# Substitutions in a nanobody against a ribonuclease P protein

The target was the ribonuclease P protein component from Mycoplasmatota, possibly a single domain of it: MQKQFRLKKNWDFQKVIDNKKYVANKYLIIYFLESNEFKIGITIPKKFENSVGRNYNKRQIKAILNQMDILGYKYHFVFIARKEFCQASFKEKEEAVAQLFEKFRIYAKKRII

The starting binder was a 120-residue nanobody: EVQLAESGGGLVEPGGSLRLSCAASGRTFDIIGMGWGRQAPGKQRELVATIYDFLDDRYVDSVKGRFTISRDNAKNTVYLQMNSLKPEDTAVYYCNADYISGGGIGAESWGQGTQVTVSS

This is the structural model for those sequences.
Amino acid sequence: MQKQFRLKKNWDFQKVIDNKKYVANKYLIIYFLESNEFKIGITIPKKFENSVGRNYNKRQIKAILNQMDILGYKYHFVFIARKEFCQASFKEKEEAVAQLFEKFRIYAKKRII
Amino acid sequence: EVQLAESGGGLVEPGGSLRLSCAASGRTFDIIGMGWGRQAPGKQRELVATIYDFLDDRYVDSVKGRFTISRDNAKNTVYLQMNSLKPEDTAVYYCNADYISGGGIGAESWGQGTQVTVSS
């Protein structure tokens, strides 16, 4: 995930979360905010992982997102890992992220329609 | 889904303290964040303090250093400790929760509100 597509500051994360729009499954929560550009933030709660584990899980989410056709979405997204994500296989993580974007697409389509 | 019940409001002198409580019931295991908003007469509701599992606690600038949000997960209860109260803190205070509804769609609940009045 290129640096230009990353949310960098706590205030940027907070703005997306304050929009109060999100979808979730067993593994992840995604908050989202309409924007003129694509950006992402990733949070792994400290209660689930130490710093090594948090960096590992962030890299895995970035790797999964790099393989997806999502750069065209004009949204800021904040990804939040749940406990089950941190304990999941890479394949399960891939499936969880894909499922969440399907939920997001359904949500976005209802709003447009 | 999630019901919220506030308590602890009342009349207090300037410089005084109050502790608000908000008990959550219903599908409380799906709560991902809680907070407090307030609405003064003739003004829009504003978020005052929030507590999430994945972010630092947040406060609006006007209450920083005076108000403290905290959470008792065993009781599914959030608190707002309000110290050094000022007349401008007079408002109805509302509890707020973010939770996950059926189908994995995010949802928000607000309580009915509790009046806080700061006056001599």
């Amino acid at each position: 995930m290129q640096k230009q597509f990353r949310l960098k500051k706590n205030w940027d994360f907070q703005k997306v979360i304050d929009n109060k729009k999100y979808v979730a499954n067993k593994y992840l929560i995604i908050y989202f905010l309409e924007s003129n550009e694509f950006k992402i933030g990733i949070t792994i709660p400290k209660k689930f992982e130490n710093s090594v584990g948090r960096n590992y899980n962030k890299r895995q989410i970035k790797a999964i997102l790099n393989q997806m056709d999502i750069l065209g979405y004009k949204y800021h997204f904040v990804f939040i890992a749940r406990k089950e994500f941190c304990q999941a296989s890479f394949k399960e993580k891939e499936e969880a992220v894909a499922q969440l974007f399907e939920k997001f697409r359904i949500y976005a389509k209802k709003r447009i329609i | 889904e999630v019901q919220l019940a506030e308590s602890g409001g009342g009349l207090v002198e300037p410089g005084g303290s109050l502790r608000l409580s908000c008990a959550a019931s219903g599908r409380t295991f799906d709560i991902i964040g809680m907070g407090w908003g307030r609405q003064a007469p003739g003004k829009q509701r504003e978020l005052v303090a929030t507590i999430y599992d994945f972010l630092d606690d947040r406060y609006v600038d006007s209450v920083k250093g005076r108000f403290t949000i905290s959470r008792d997960n065993a009781k599914n209860t959030v608190y707002l400790q309000m110290n050094s109260l000022k007349p401008e803190d007079t408002a109805v205070y509302y509890c707020n929760a973010d939770y996950i509804s059926g189908g994995g769609i995010g949802a928000e609940s607000w309580g009915q509100g509790t009046q806080v009045t700061v006056s001599s």

Numbering is sequential along each chain, not by antibody convention. The site comprised a target helix bearing Gln14, Ile17 and Asp18, a loop bearing Lys20, and a sheet surface including Tyr22, Ala24, Ile29, Tyr31 and Ile80. The binder's CDR2 lay against the helix, CDR1 against the sheet, and CDR3 along the Tyr22 strand.

All structures and outcomes were computed, not measured, with the effect of each substitution inferred from a predicted complex. Each mutant was built on, and compared with, the best design so far, called the current lead.

## Gly106Asp

The CDR3 mutant Gly106Asp underperformed the starting design in silico. Gly106 had formed a backbone-to-backbone hydrogen bond with target Tyr22, whereas the mutant could not be placed with confidence. Such close strand pairing may need glycine's small size or flexibility.

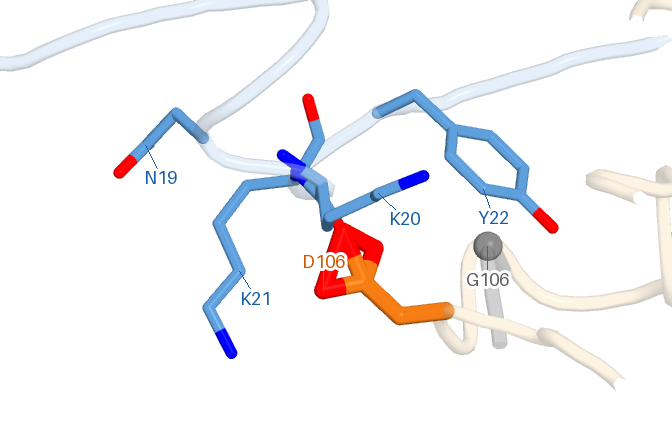
Gly106Asp near target Lys20, Lys21 and Tyr22, with the old side chain gray, the new one orange and target residues blue. Throughout, dashed lines are the polar contacts of just the one model drawn; the text goes by what most predictions agree on, which may be fewer bonds.

## Asp98Gln and Gly102Arg

With Asp98Gln and Gly102Arg in CDR3, the modelled interface improved, and the mutant became the current lead. Gln98 kept the hydrogen bond to target Tyr31 and the packing on Lys20, but gave up the Lys20 salt bridge and Tyr22 packing. Position 102 made no persistent contact as either residue. Binder Leu47 gained packing on Lys20, while binder Tyr52 lost its hydrogen bond to it. Neither substitution could be credited alone, but the salt bridge appeared dispensable.

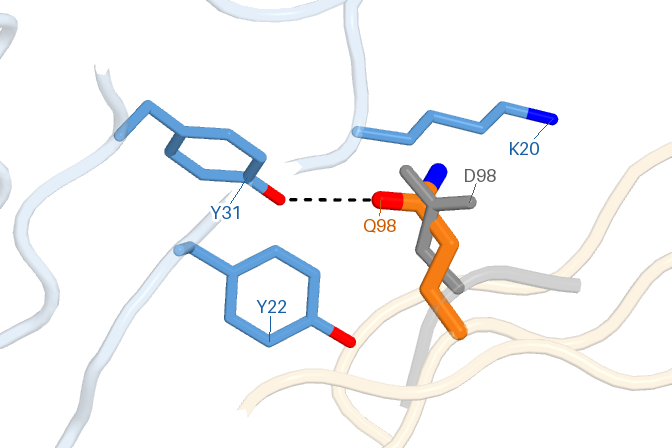
Asp98Gln with target Lys20, Tyr22 and Tyr31.

## Ile105Pro

Ile105Pro in CDR3 underperformed by a wide margin in silico. Ile105 had only grazed target Tyr22, Val23 and Tyr107, yet the mutant had no reliable binding pose. Proline restricts the backbone and lacks an amide hydrogen, so it probably disrupted the strand pairing made by the flanking Gly104 and Gly106.

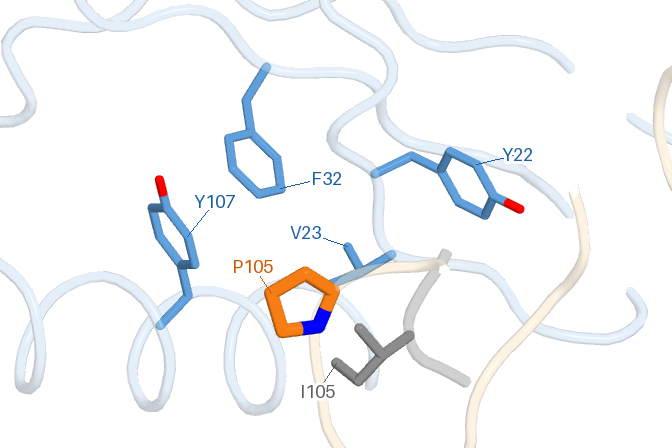
Ile105Pro with target Tyr22, Val23, Phe32 and Tyr107.

## Asp53Ser and Gly106Asn

When Asp53Ser in CDR2 was combined with Gly106Asn in CDR3, the modelled interface deteriorated. The lead had backbone hydrogen bonds from Asp53 to target Lys47 and from Gly106 to target Tyr22, but the mutant's placement was uncertain. The result was consistent with position 106 disfavoring side chains, charged or not, although Ser53 may have contributed.

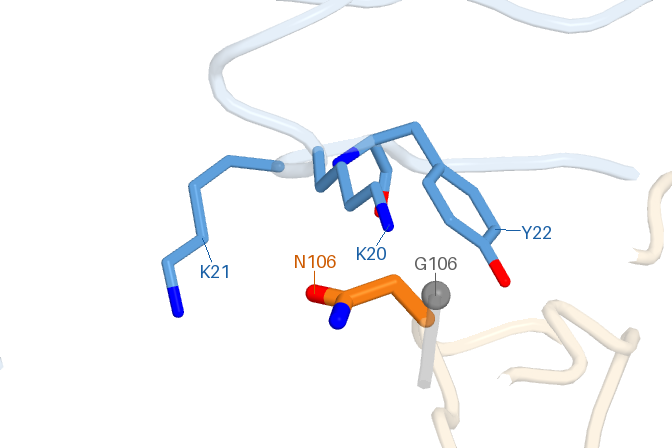
Gly106Asn with target Lys20, Lys21 and Tyr22.

## Leu55Arg and Arg58Lys

The CDR2 pair Leu55Arg and Arg58Lys performed on a par with the current lead in silico and was not retained. Arg55 still packed on target Ile17, adding a hydrogen bond to Gln14 and a salt bridge to Asp18. Lys58 preserved its own Asp18 salt bridge but no longer packed on Gln14. Elsewhere, salt bridges formed with target Arg82 and Lys47, while binder Leu47 and Asn96 lost contact with Lys20. The additional charge pairs brought no net benefit.

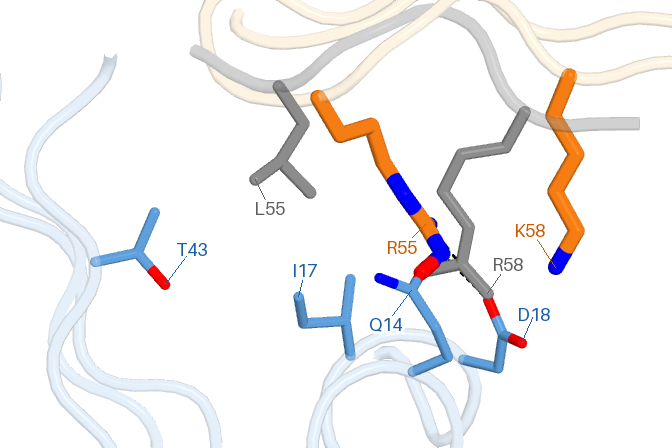
Leu55Arg and Arg58Lys with target Gln14, Ile17 and Asp18.

## Leu55Gln

Leu55Gln in CDR2 outperformed the current lead in silico and replaced it. Leucine's packing on target Ile17 gave way to a hydrogen bond with Gln14. The neighboring binder Phe54 picked up packing on Ile17, and binder Leu47 lost its Lys20 contact. A neutral amide plausibly suited this polar part of the helix, with Phe54 covering the hydrophobic part. Arg55 had also reached Gln14, so that bond alone did not guarantee a gain.

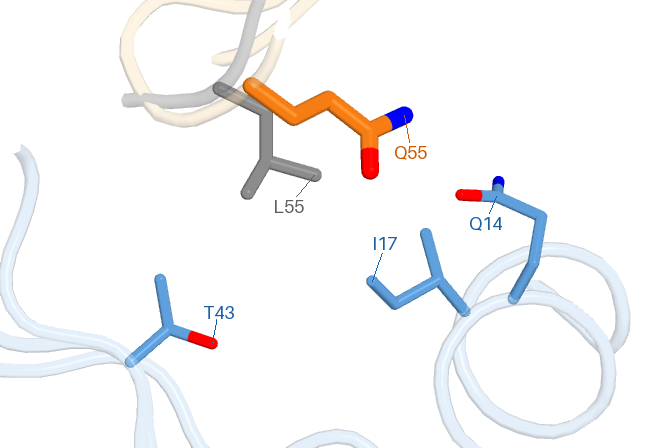
Leu55Gln with target Gln14 and Ile17.

## Ala107Lys

Ala107Lys in CDR3 left the modelled interface essentially unchanged and was set aside. Both residues hydrogen-bonded to target Tyr22 through the backbone, and the longer, charged side chain found no partner.

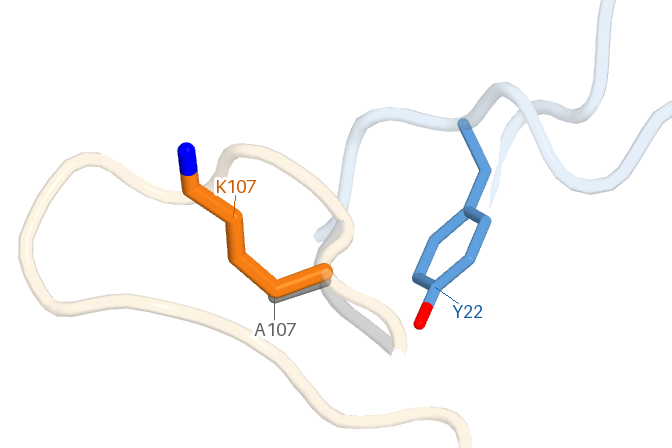
Ala107Lys with target Tyr22.

## Ile100Thr

Following Ile100Thr in CDR3, the modelled interface improved, making this mutant the current lead. Threonine packed on target Ala24 as isoleucine had, and binder Ala107 lost its backbone hydrogen bond to Tyr22. These contacts did not explain the gain, though a smaller, more polar side chain that keeps the β-branch may have fitted the strand's edge better.

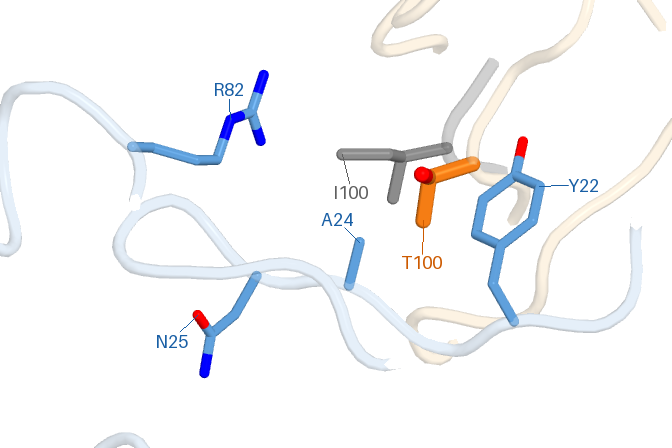
Ile100Thr with target Tyr22, Ala24, Asn25 and Arg82.

## Tyr52Thr

The CDR2 mutant Tyr52Thr severely underperformed in silico. Tyr52 had made only light contact with target Ile17 and Tyr31, but with threonine no trustworthy pose emerged. The aromatic ring may have filled space or supported CDR2 in ways that its sparse target contacts did not reveal.

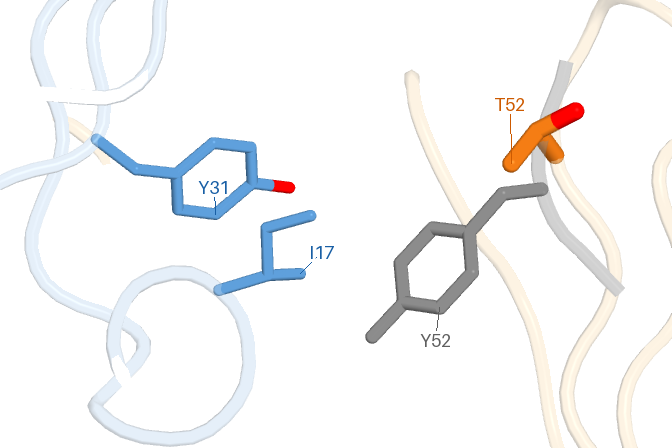
Tyr52Thr with target Ile17 and Tyr31.

## Ile32Phe and Arg58His

Ile32Phe in CDR1 and Arg58His in CDR2 together caused the modelled interface to deteriorate. Phe32 added target Ala24 to the existing packing on Tyr22 and Ile29, whereas His58 lost arginine's Gln14 packing and Asp18 salt bridge. CDR3 gained contacts with target Lys20, Asn25 and Tyr107. However, it lost the backbone bonds from Gly103 to target Lys103 and from Gly104 to Ala24, along with the salt bridge from Glu108 to Lys20. The bulkier Phe32 may have displaced CDR3, or the shorter His58 may have released the helix; the two effects were not separated.

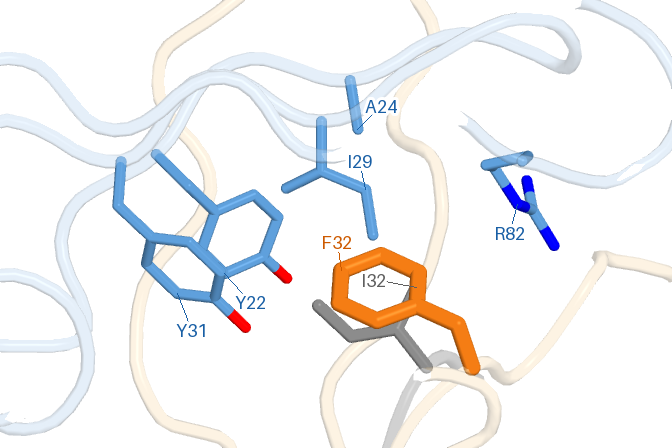
Ile32Phe with target Tyr22, Ala24, Ile29 and Tyr31.

## Asn96Tyr

Asn96Tyr in CDR3 ran level with the current lead in silico and was not kept. Tyrosine packed on target Lys20, which asparagine had only brushed, and binder Ala107 regained its bond to Tyr22. Binder Gln98 and Glu108 lost their packing and salt bridge, respectively, with Lys20, suggesting an even trade around one lysine.

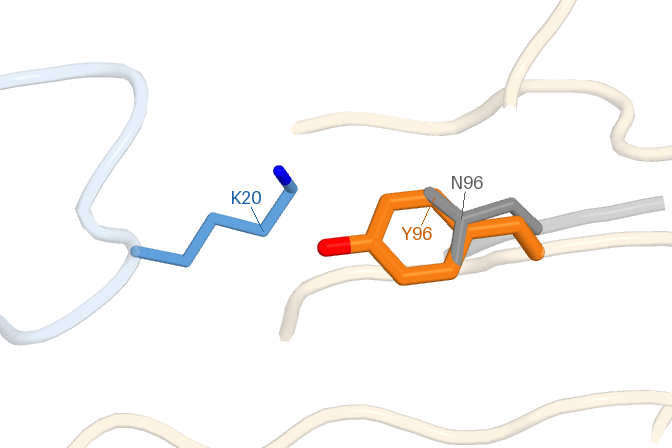
Asn96Tyr with target Lys20.

## Tyr99Ser

With Tyr99Ser in CDR3, the modelled interface deteriorated. The backbone hydrogen bond to target Tyr22 survived, binder Gln98 added another, and binder Ile105 packed on target Phe32 and Tyr107. But Gly103 and Gly104 lost their backbone bonds to target Lys103 and Ala24, and binder Asp30 lost a salt bridge to Arg82. The tyrosine ring probably helped hold the loop in shape.

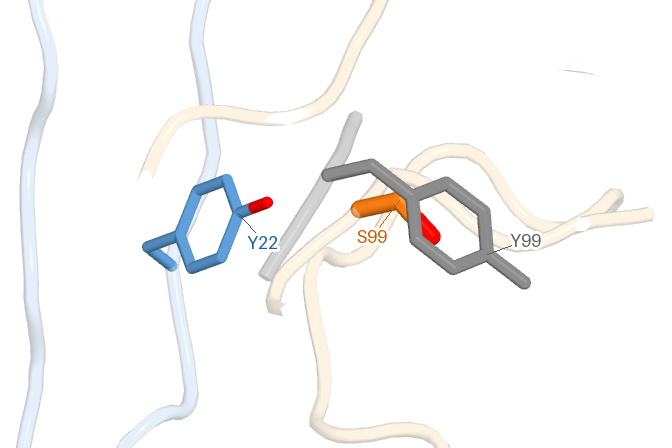
Tyr99Ser with target Tyr22.

## Asn96Asp

Asn96Asp in CDR3 made no appreciable difference in silico, and the lead stood. Aspartate turned a marginal contact with target Lys20 into a salt bridge. That lysine was already paired with binder Glu108, so a second acid may have had little to add.

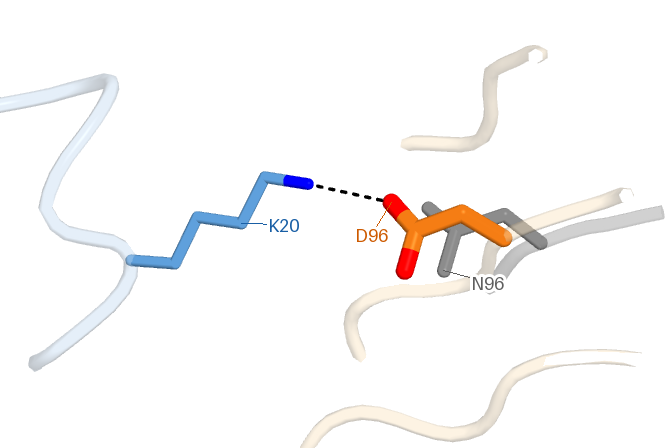
Asn96Asp with target Lys20.

## Gly33Ala

The CDR1 mutant Gly33Ala outperformed the current lead in silico and was carried forward. Neither residue consistently touched the target, but hydrogen bonds appeared from binder Tyr52 to target Gln14 and from binder Asn96 to target Lys20. The effect was presumably indirect, with the added methyl group steadying the backbone or positioning nearby side chains.

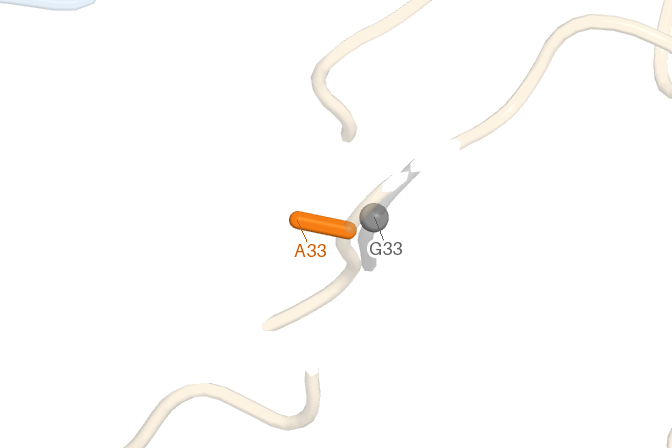
Gly33Ala, with no target residue close enough to be drawn.

## Asn96Asp and Ala107Lys

Combining Asn96Asp and Ala107Lys in CDR3 left the modelled interface comparable to that of the new lead, which was retained. The hydrogen bond from position 96 to target Lys20 became a salt bridge, and position 107 stayed at the fringe of Tyr22. Two individually neutral substitutions thus remained neutral together.

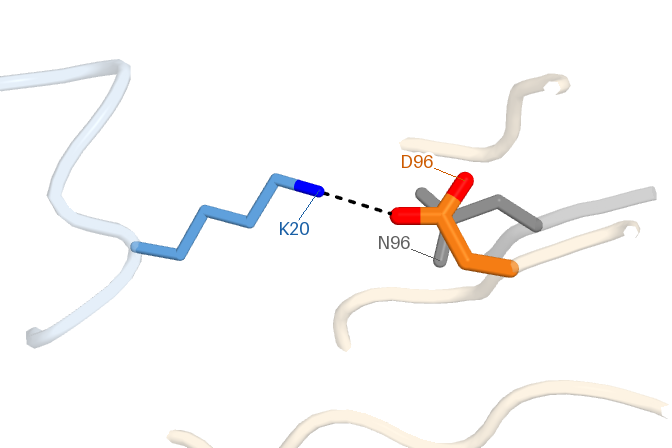
Asn96Asp, from the mutant also carrying Ala107Lys, with target Lys20.

## Asp30Gly and Asn96Asp

With Asp30Gly in CDR1 and Asn96Asp in CDR3, the modelled interface deteriorated sharply. Asp96 again exchanged a hydrogen bond for a salt bridge with target Lys20, and position 30 had no stable contact before or after. Because Asn96Asp had been tolerated twice, Asp30Gly was the likelier cause, although it was never tested alone. The contacts offered no explanation. Glycine may have loosened CDR1 or removed a useful attraction to target Arg82, with which Asp30 had paired in some earlier models.

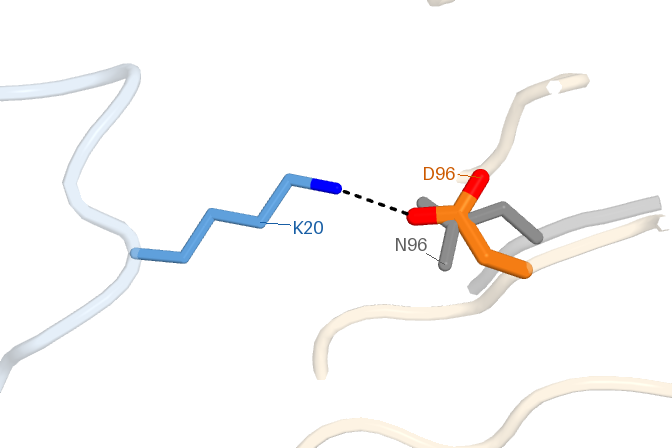
Asn96Asp, from the mutant also carrying Asp30Gly, with target Lys20.

## Final design

The best design carried Gly33Ala, Leu55Gln, Asp98Gln, Ile100Thr and Gly102Arg. It far outperformed the starting nanobody in silico, and its interface was predicted with confidence.

Its sequence was: EVQLAESGGGLVEPGGSLRLSCAASGRTFDIIAMGWGRQAPGKQRELVATIYDFQDDRYVDSVKGRFTISRDNAKNTVYLQMNSLKPEDTAVYYCNAQYTSRGGIGAESWGQGTQVTVSS

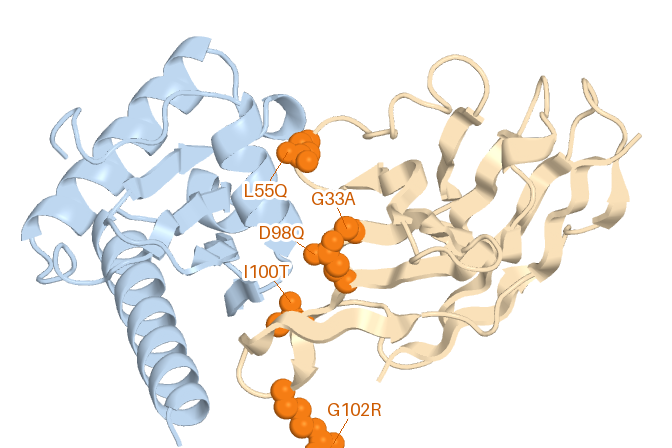
The final complex, with the target pale blue, the binder pale orange and side chains that differ from the start as orange spheres.

## What the predictions favor

The predictions favored a CDR3 paired backbone to backbone with target Ala24 and Tyr22 through binder Gly104 and Gly106, with tyrosine at 99 and threonine at 100 alongside. On the hydrophobic surface formed by target Ile17, Tyr22, Ile29, Tyr31 and Ile80, the best design used binder Ile32 and Phe54, the latter never varied. An aromatic Tyr52 beside them and alanine at 33 were both preferred.

Polar partners served the rest of the site. Binder Gln55, Tyr52 and the long Arg58 engaged target Gln14, Gln98 bonded to Tyr31, and Asn96 and Glu108 held Lys20. Positions 96 and 107 tolerated change, but extra salt bridges to target Lys20 or Asp18 gave no predicted advantage.

The models argued most strongly against proline at 105, threonine at 52 and, probably, glycine at 30. They also disfavored replacing Gly106, shrinking Tyr99 to serine, and combining Phe32 with His58. Sparse contact with the target did not make a residue safe to replace.